A minibinder against a Francisella acyl-CoA thioesterase

The starting design was a 64-residue minibinder that laid its β-strands and C-terminal tail against an acyl-CoA thioesterase from Francisella.

Target: MYSKKVNIDPKHIDCQNILDNIHYPYYYELVRHEHFAGFGKTVEELTEQGINAVLLDEHIKFKKPITAGEVEITNKFTRLSKVKFVADQEIKVDGKVVSTNRCEITCIPAQGGRPFFPEYLESFIEY

Starting design: QNLTIDLDLIEVVEDNGKVRIEYFIRVTDDGVLSEGLVDIFIDLNSASPDSIRIEVTFFQRIPA

The predicted pose of the binder on its target:
Amino acid sequence: MYSKKVNIDPKHIDCQNILDNIHYPYYYELVRHEHFAGFGKTVEELTEQGINAVLLDEHIKFKKPITAGEVEITNKFTRLSKVKFVADQEIKVDGKVVSTNRCEITCIPAQGGRPFFPEYLESFIEY
Amino acid sequence: QNLTIDLDLIEVVEDNGKVRIEYFIRVTDDGVLSEGLVDIFIDLNSASPDSIRIEVTFFQRIPA
């Protein structure tokens, strides 16, 4: 399970001293992209090579508010189908899950066409 | 006006009466191409109207 400690930017905290819901995707994306880059190519490098990793679905749950400071964000990639994979993510504060996120992802050629699962990912993202 | 729809089978998976069928979909509407995925989920063990679920997602410029 990939895990990273992240400091919540105070600019993202609202007047009730909690993380604004509109900024959760930002923190989830930071950790998801960092984990993905560890497989050998960043999302940006894939794009430069003519491969777009696109988000098909994102479902965030808000369980407990996040007040400020450091959080832990986890990410697990699982292969869902011949062409799709999933990121399951959690935000933890003091070891307790305060938010979850599930993303469905596929890859497409930048000029369009049939979705595919890049071969180099097969040893990293398994069923 | 010219509307075309093309479905190209990606896979069919069956496990214990639960079926998932996935297609690559291409829609051309008056020269504009949209591409995406169609997923059909069938529970062969259920008589409920909810035994069939269809999800259609057209690709967007939303980075993963």
């Amino acid at each position: 399970m990939y895990s990273k400690k992240v400091n919540i930017d105070p600019k993202h905290i609202d007047c009730q001293n909690i993380l604004d819901n509109i900024h959760y995707p930002y923190y989830y994306e930071l950790v998801r992209h960092e984990h993905f880059a560890g497989f050998g190519k960043t999302v940006e490098e894939l794009t430069e090579q003519g491969i777009n990793a696109v988000l098909l679905d994102e479902h965030i749950k808000f369980k407990k508010p996040i007040t400020a400071g450091e959080v832990e964000i986890t990410n697990k990639f699982t292969r869902l189908s011949k062409v799709k994979f999933v990121a399951d993510q959690e935000i933890k504060v003091d070891g307790k899950v305060v938010s979850t996120n599930r993303c469905e992802i596929t890859c497409i050629p930048a000029q369009g066409g049939r979705p595919f699962f890049p071969e180099y990912l097969e040893s990293f993202i398994e069923y | 006006q010219n509307l075309t729809i093309d479905l190209d089978l990606i896979e069919v998976v069956e496990d214990n009466g639960k079926v998932r069928i996935e297609y690559f979909i291409r829609v051309t509407d008056d020269g504009v191409l949209s591409e995406g995925l169609v997923d059909i989920f069938i529970d062969l063990n259920s008589a409920s109207p909810d035994s069939i679920r269809i999800e259609v997602t057209f690709f967007q410029r939303i980075p993963a």

The binder's first three strands covered the target loops around Lys82–Lys84 and Gly112–Pro115, where its acidic side chains met lysine and arginine. Its tail paired with the target strand carrying Ala53 and Leu55 and ended near Arg32. All structures and effects described here are a model's predictions, plausible but untested by experiment. Each design altered the best one so far, called the parent. Changed residues belong to the binder, and the partners named for them to the target.

The first change, Gln60→Met, replaced a tail residue that only grazed Val54. Affinity is expected to stay about the same, and the parent was kept. Methionine grazed the same valine, probably too lightly for the added hydrophobicity to matter.

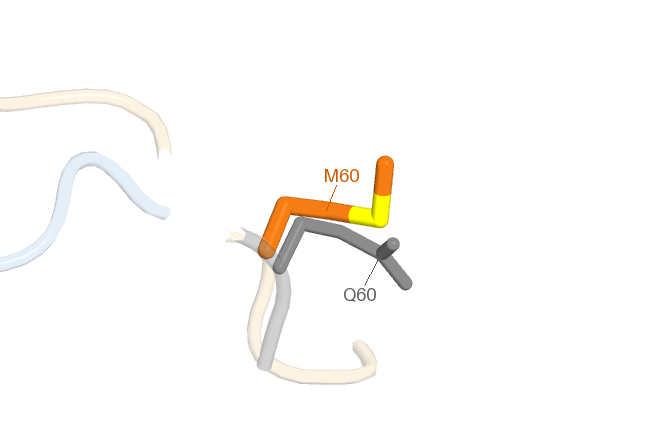
Gln60→Met, with no target residue near enough to draw; close-ups show old side chains in gray, new ones in orange and target residues in blue. In every panel, a dashed line is a polar contact in that particular model; the text goes by what most predictions agree on, which may be fewer bonds.

Phe24→Asp/Leu37→Thr/Thr57→Glu/Ala64→Asn came next. Phe24 had rested on Gly113, Arg114 and Pro115, Leu37 on Val83, Lys84 and Pro115, Thr57 on Leu56, and Ala64 on Ala53, Val54 and Ile105. The set is expected to reduce affinity greatly and was dropped. The model could not place this binder reliably, perhaps because several largely nonpolar contacts became more polar at once.

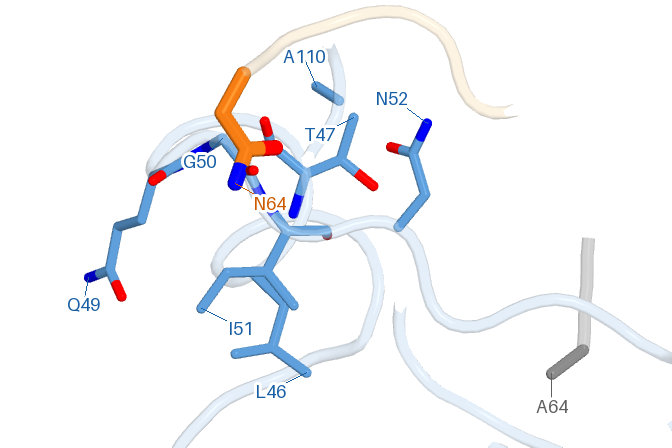
Ala64→Asn, overlaid on the parent's pose, near target Gln49, Ile51, Asn52 and Ala110.

Glu22→Gln/Phe24→Trp/Leu37→Arg/Asp39→Arg changed the same two residues over Pro115, plus both acids that formed salt bridges with Lys84. Glu22 had also hydrogen-bonded to Ser81. A large reduction in affinity is expected, so the parent stood. No trustworthy pose emerged. Removing acids and adding arginines beside a target lysine plausibly caused repulsion, though no single change can be blamed.

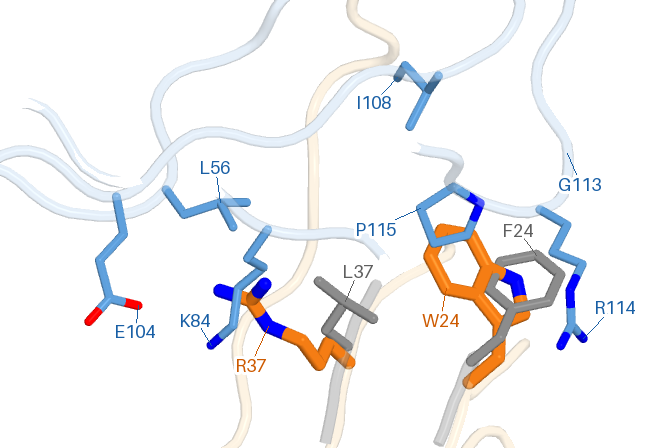
Phe24→Trp/Leu37→Arg, overlaid on the parent's pose, with target Lys84, Arg114 and Pro115.

In Leu9→Val/Glu22→Gly, the leucine had bonded to Arg114 through its backbone, and the glutamate had reached Ser81 and Lys84. The pair is expected to leave affinity essentially unchanged and was not adopted. Valine kept the backbone bond, glycine made no lasting contact, and the binder's Leu37 gained target Thr106. Glu22's interactions therefore seemed dispensable here.

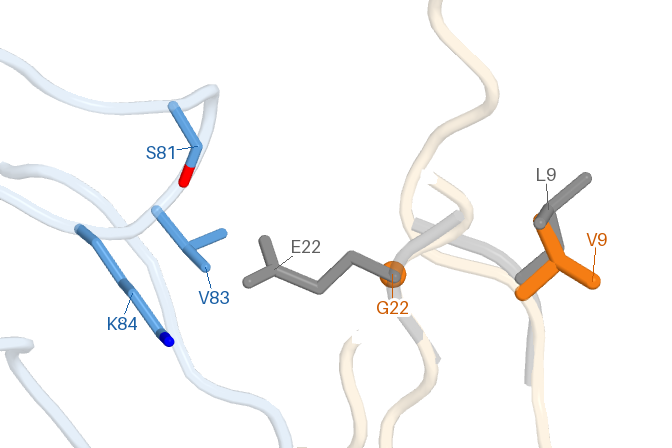
Leu9→Val/Glu22→Gly, with target Ser81, Val83 and Lys84.

Asp8→Glu lengthened the acid in a salt bridge with Arg114. No appreciable shift in affinity is expected, and aspartate stayed. Glutamate held the bridge and also lay against the arginine, suggesting that this flexible partner could accommodate either length.

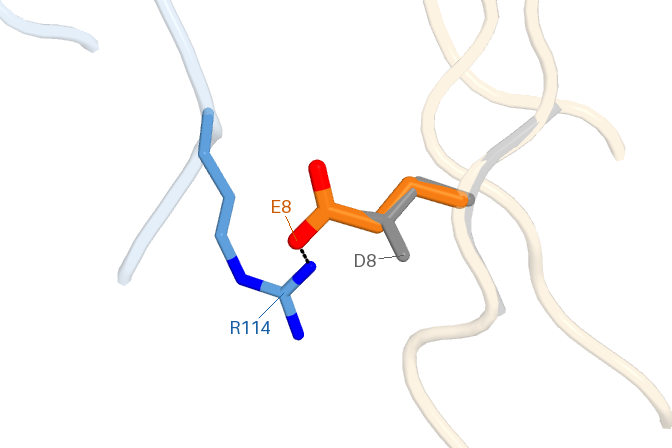
Asp8→Glu beside target Arg114.

Leu37→Ile/Ala64→Phe altered the leucine over Val83, Lys84 and Pro115, and the terminal alanine, which touched Ala53, Val54 and Ile105 while its backbone bonded to Arg32 and Ala53. This design is expected to enhance affinity, and it became the parent. Ile37 traded Val83 for Thr106, and the binder's Glu22 lost its salt bridge. Phe64 kept alanine's contacts, added a backbone bond to His33, and pressed against Arg32, His33, Phe36, Val43 and Phe77. Filling that mostly hydrophobic pocket is a likely explanation, although the two changes were not tested apart.

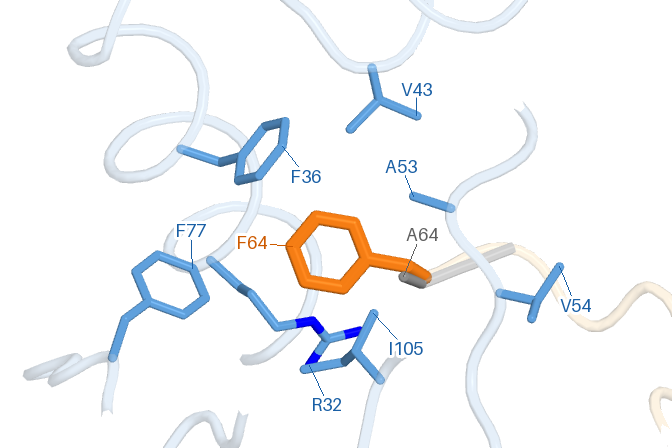
Ala64→Phe among target Arg32, Phe36, Val43, Phe77 and Ile105.

Phe64→Met then exchanged the ring in that pocket for a flexible chain. On its own, it is expected to enhance affinity, and it was carried forward. Methionine kept the backbone bonds and lay against Arg32, Phe36, Val43, Ala53, Phe77 and Ile105, but no longer against His33 or Val54. Since it touched less, the advantage may have come from an easier fit than a rigid ring allowed.

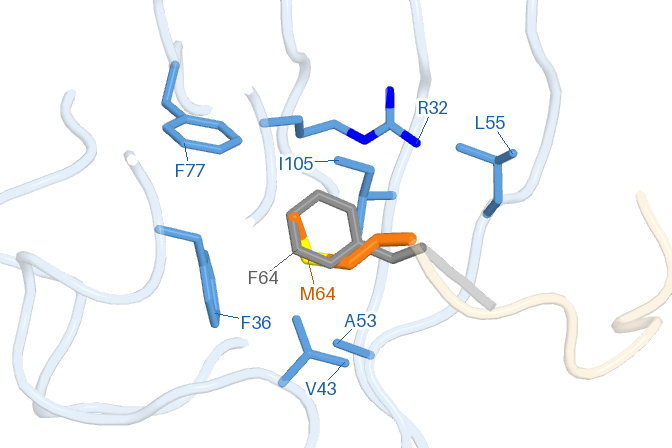
Phe64→Met among target Arg32, Phe36, Val43, Phe77 and Ile105.

Asp15→Arg/Met64→Phe combined a residue that had no steady target contact with a return to the ring in methionine's pocket. Together they are expected to reduce affinity, so Met64 remained. Arg15 found no partner. Phe64 occupied the pocket but lacked the backbone bonds to Ala53 and His33, and the binder's Arg61 lost its bond to target Ala110. This agreed with the preference for methionine, though an effect of the added charge cannot be excluded.

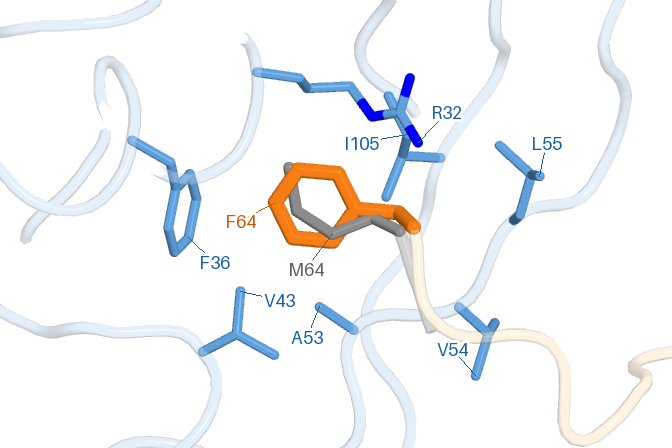
Met64→Phe with target Arg32, Phe36, Val43, Leu55 and Ile105.

Arg20→Leu/Glu22→Met/Asp39→Tyr/Met64→Tyr replaced two residues touching Ser81, the acid paired with Lys84, and the pocket methionine. Affinity is expected to be sharply reduced, and the design was set aside. Leu20 lost contact, Met22 only brushed the target, and Tyr39 offered Lys84 a hydrogen bond and some packing instead of a charge. Tyr64 touched just His33 and Val43, and the binder's Ile37 slipped off Lys84 and Thr106. A poorly filled pocket and the lost salt bridge could both have contributed.

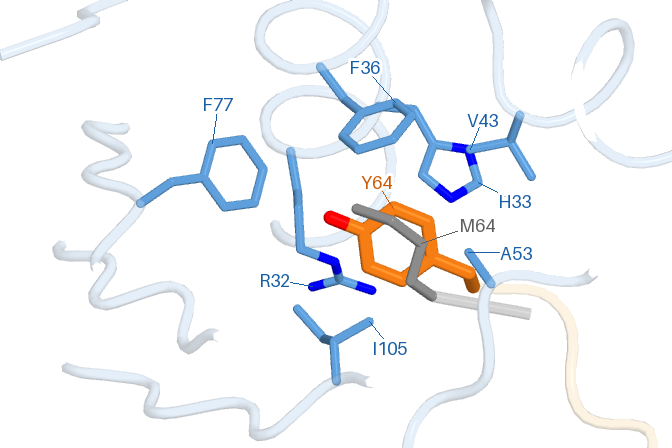
Met64→Tyr with target Arg32, His33, Phe36, Val43 and Phe77.

Leu9→Phe/Val12→Arg involved a residue bonded to Arg114 by its backbone and another with no stable contact. Expected affinity was much the same, and the parent was retained. Phe9 preserved the bond and Arg12 engaged nothing, consistent with neither side chain being part of the interface.

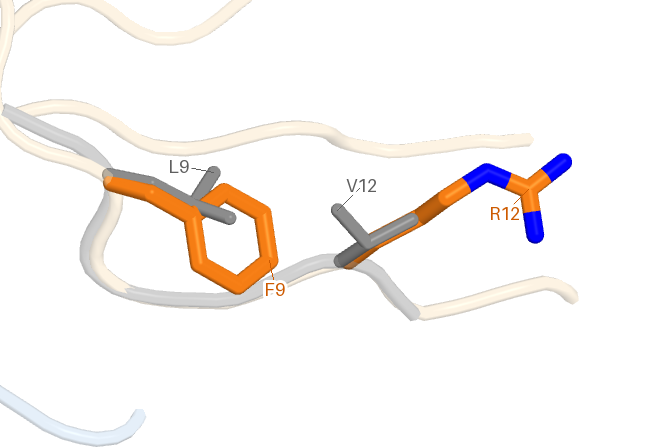
Leu9→Phe/Val12→Arg, with no target residue close enough to appear.

Arg20→Phe/Arg26→Gln/Thr57→Ser/Arg61→Gly followed. Arg20 had leaned on Ser81 and Thr57 on Leu56, while Arg26 had no steady partner. Arg61 had hydrogen-bonded to Asn52 and the backbone of Pro109 and Ala110, and rested against Ile108 and Ala110. The combination is expected to enhance affinity, and all four changes passed into the new parent. Phe20 and Ser57 kept their predecessors' partners, Gln26 had none, and Gly61 merely skimmed Val54. These contacts do not explain the gain. Shedding three positive charges may have suited the basic target loops, but that is conjecture.

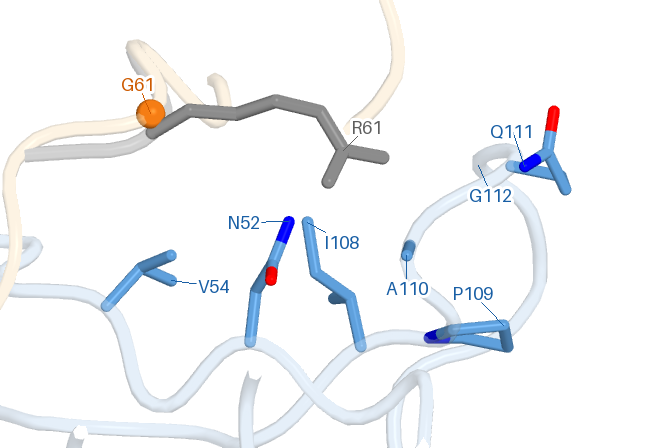
Arg61→Gly near target Asn52, Val54, Ile108, Pro109 and Ala110.

Phe24→Leu changed only the ring lying across Gly113, Arg114 and Pro115. It is expected to reduce affinity and was not kept. Leucine hardly reached those residues, although the binder's Ile10 picked up Pro115. A broad, flat ring probably covers this stretch of backbone and proline better than a shorter, branched chain.

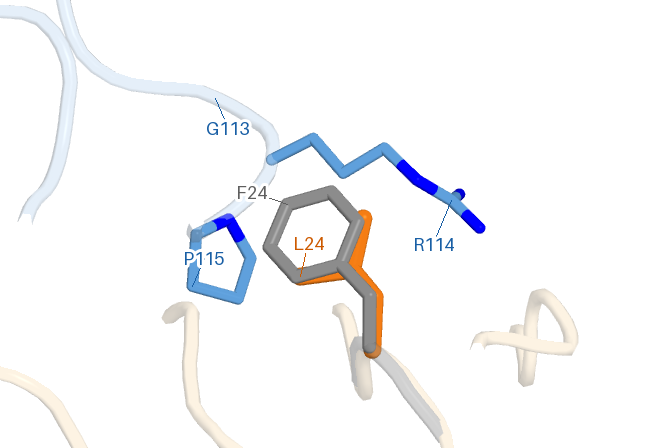
Phe24→Leu over target Gly113, Arg114 and Pro115.

Glu22→Ala/Glu35→Leu/Ile37→Lys/Phe59→Tyr replaced acids bonded to Ser81 and the Gly113 backbone, the isoleucine on Lys84, Thr106 and Pro115, and the ring on Leu56, Thr106, Ile108 and Pro115. A steep reduction in affinity is expected, leaving the parent in place. The model settled on no dependable pose. Lysine beside Lys84 and a hydroxyl in a largely nonpolar patch are possible causes, neither tested alone.

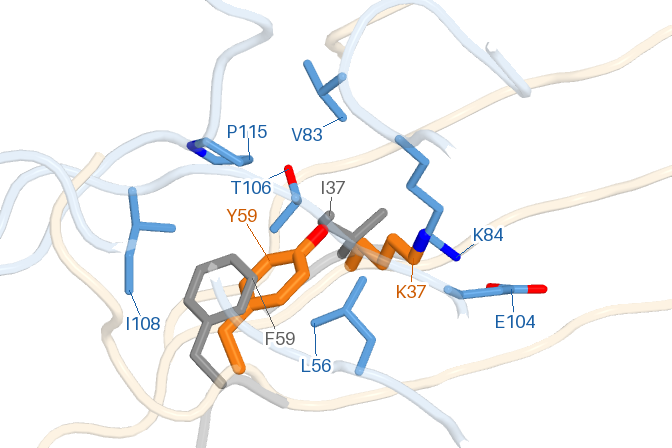
Ile37→Lys/Phe59→Tyr, overlaid on the parent's pose, with target Leu56, Lys84, Thr106, Ile108 and Pro115.

Ile10→Glu put an acid where isoleucine had nestled against Lys82 and Val83. Affinity is expected to hold roughly level, so isoleucine stayed. Glutamate formed salt bridges with Lys82 and Arg114, made a backbone bond with Lys82 and still touched Val83. The cost of stripping water from these charges may have offset the new interactions.

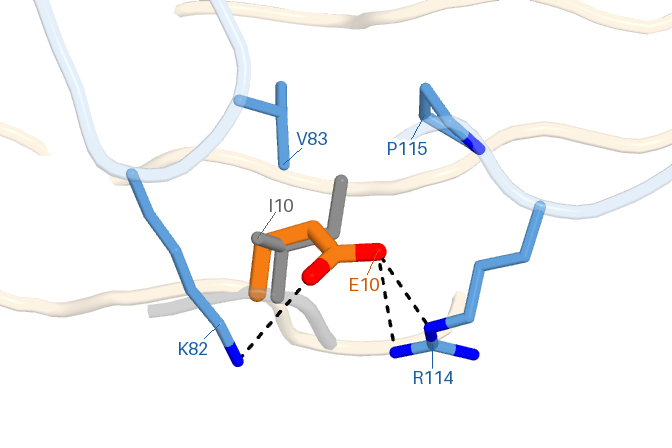
Ile10→Glu with target Lys82, Val83, Arg114 and Pro115.

Ile10→Met/Phe24→Trp/Phe59→Met/Ile62→Trp reshaped that isoleucine, both rings flanking Pro115, and the tail residue that met Leu55 with both backbone and side chain. These changes are expected to reduce affinity, and none was retained. Met10 moved from Lys82 to Pro115, and Trp24 kept phenylalanine's partners. Met59 lost Thr106, while Trp62 held only the backbone pairing. Looser packing along the tail may account for the result, but the four effects cannot be separated.

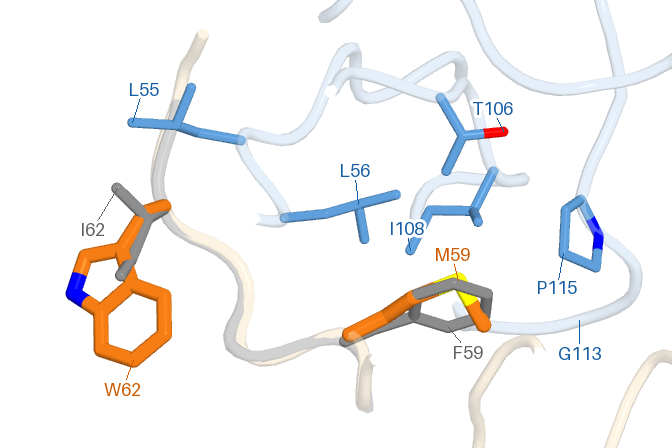
Phe59→Met/Ile62→Trp with target Leu55, Leu56, Thr106, Ile108 and Pro115.

Asp8→Gln/Ile10→Gln/Asp39→Trp/Ser57→Met replaced the acids paired with Arg114 and Lys84, the isoleucine on Lys82 and Val83, and the serine on Leu56. The design is expected to reduce affinity severely and was discarded. Its placement was too uncertain to read contacts from. Losing both salt bridges while adding bulk near Lys84 and Leu56 is a plausible cause.

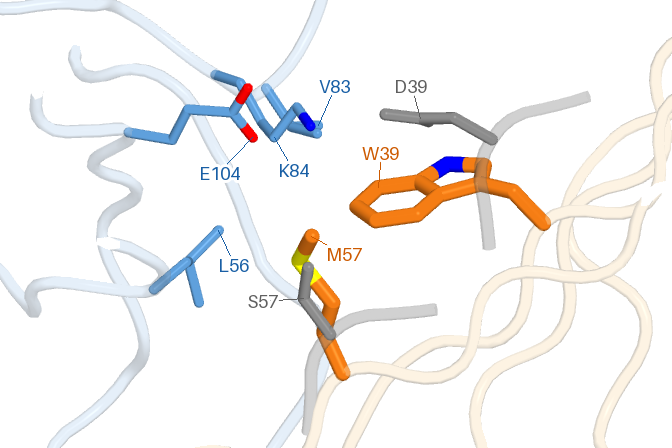
Asp39→Trp/Ser57→Met with target Leu56, Val83, Lys84 and Glu104.

Leu9→Met/Glu22→Met/Asp39→Arg/Ile62→Arg changed residues that had contacted Arg114, Ser81, Lys84 and Leu55, respectively. Greatly reduced affinity is expected, and the parent was kept. Again there was no reliable pose. Positions 9 and 22 had tolerated other changes, so suspicion falls on the charge reversal facing Lys84 and the arginine beside hydrophobic Leu55.

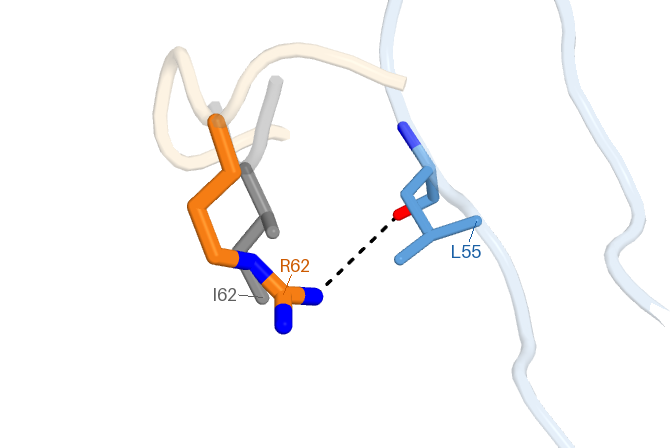
Ile62→Arg beside target Leu55.

The best design overall carried Arg20→Phe/Arg26→Gln/Leu37→Ile/Thr57→Ser/Arg61→Gly/Ala64→Met. Its interface was modelled with confidence, and it is expected to enhance affinity greatly over the start.

Final design: QNLTIDLDLIEVVEDNGKVFIEYFIQVTDDGVLSEGIVDIFIDLNSASPDSIRIEVSFFQGIPM

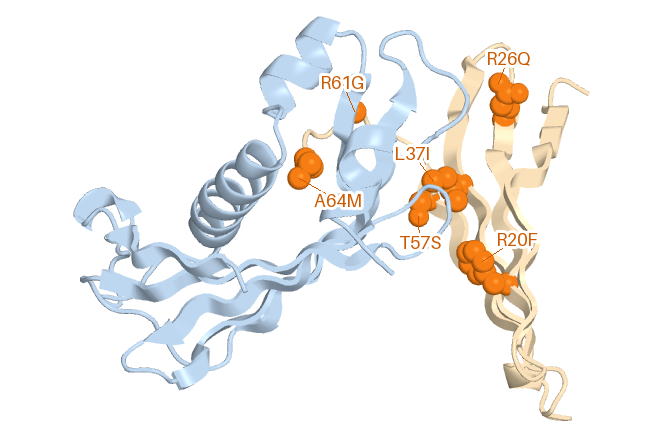
The final complex, with the target in pale blue, the binder in pale orange and side chains that differ from the start as orange spheres.

The predictions favor a binder that fills the target pocket lined by Phe36, Val43, Phe77 and Ile105 from position 64, where flexible methionine did better than phenylalanine. They favor an aromatic ring at binder position 24 over target Gly113–Pro115, where leucine fell short. Both preferences rest on single changes. The favored tail also kept its backbone pairing with target Ala53 and Leu55.

Evidence from combined changes supports keeping the binder's Phe59, Ile62 and an aliphatic residue at 37 as hydrophobic contacts, with a small side chain at 57. It also supports acids at 39 and 8, facing target Lys84 and Arg114. Every design that replaced Asp39 fared far worse, though always with other changes present. Binder positions 9, 10, 12, 22 and 60 tolerated substitutions without a predicted gain. The predictions argue against positive charge near target Lys84, and against making the hydrophobic contacts polar or charged.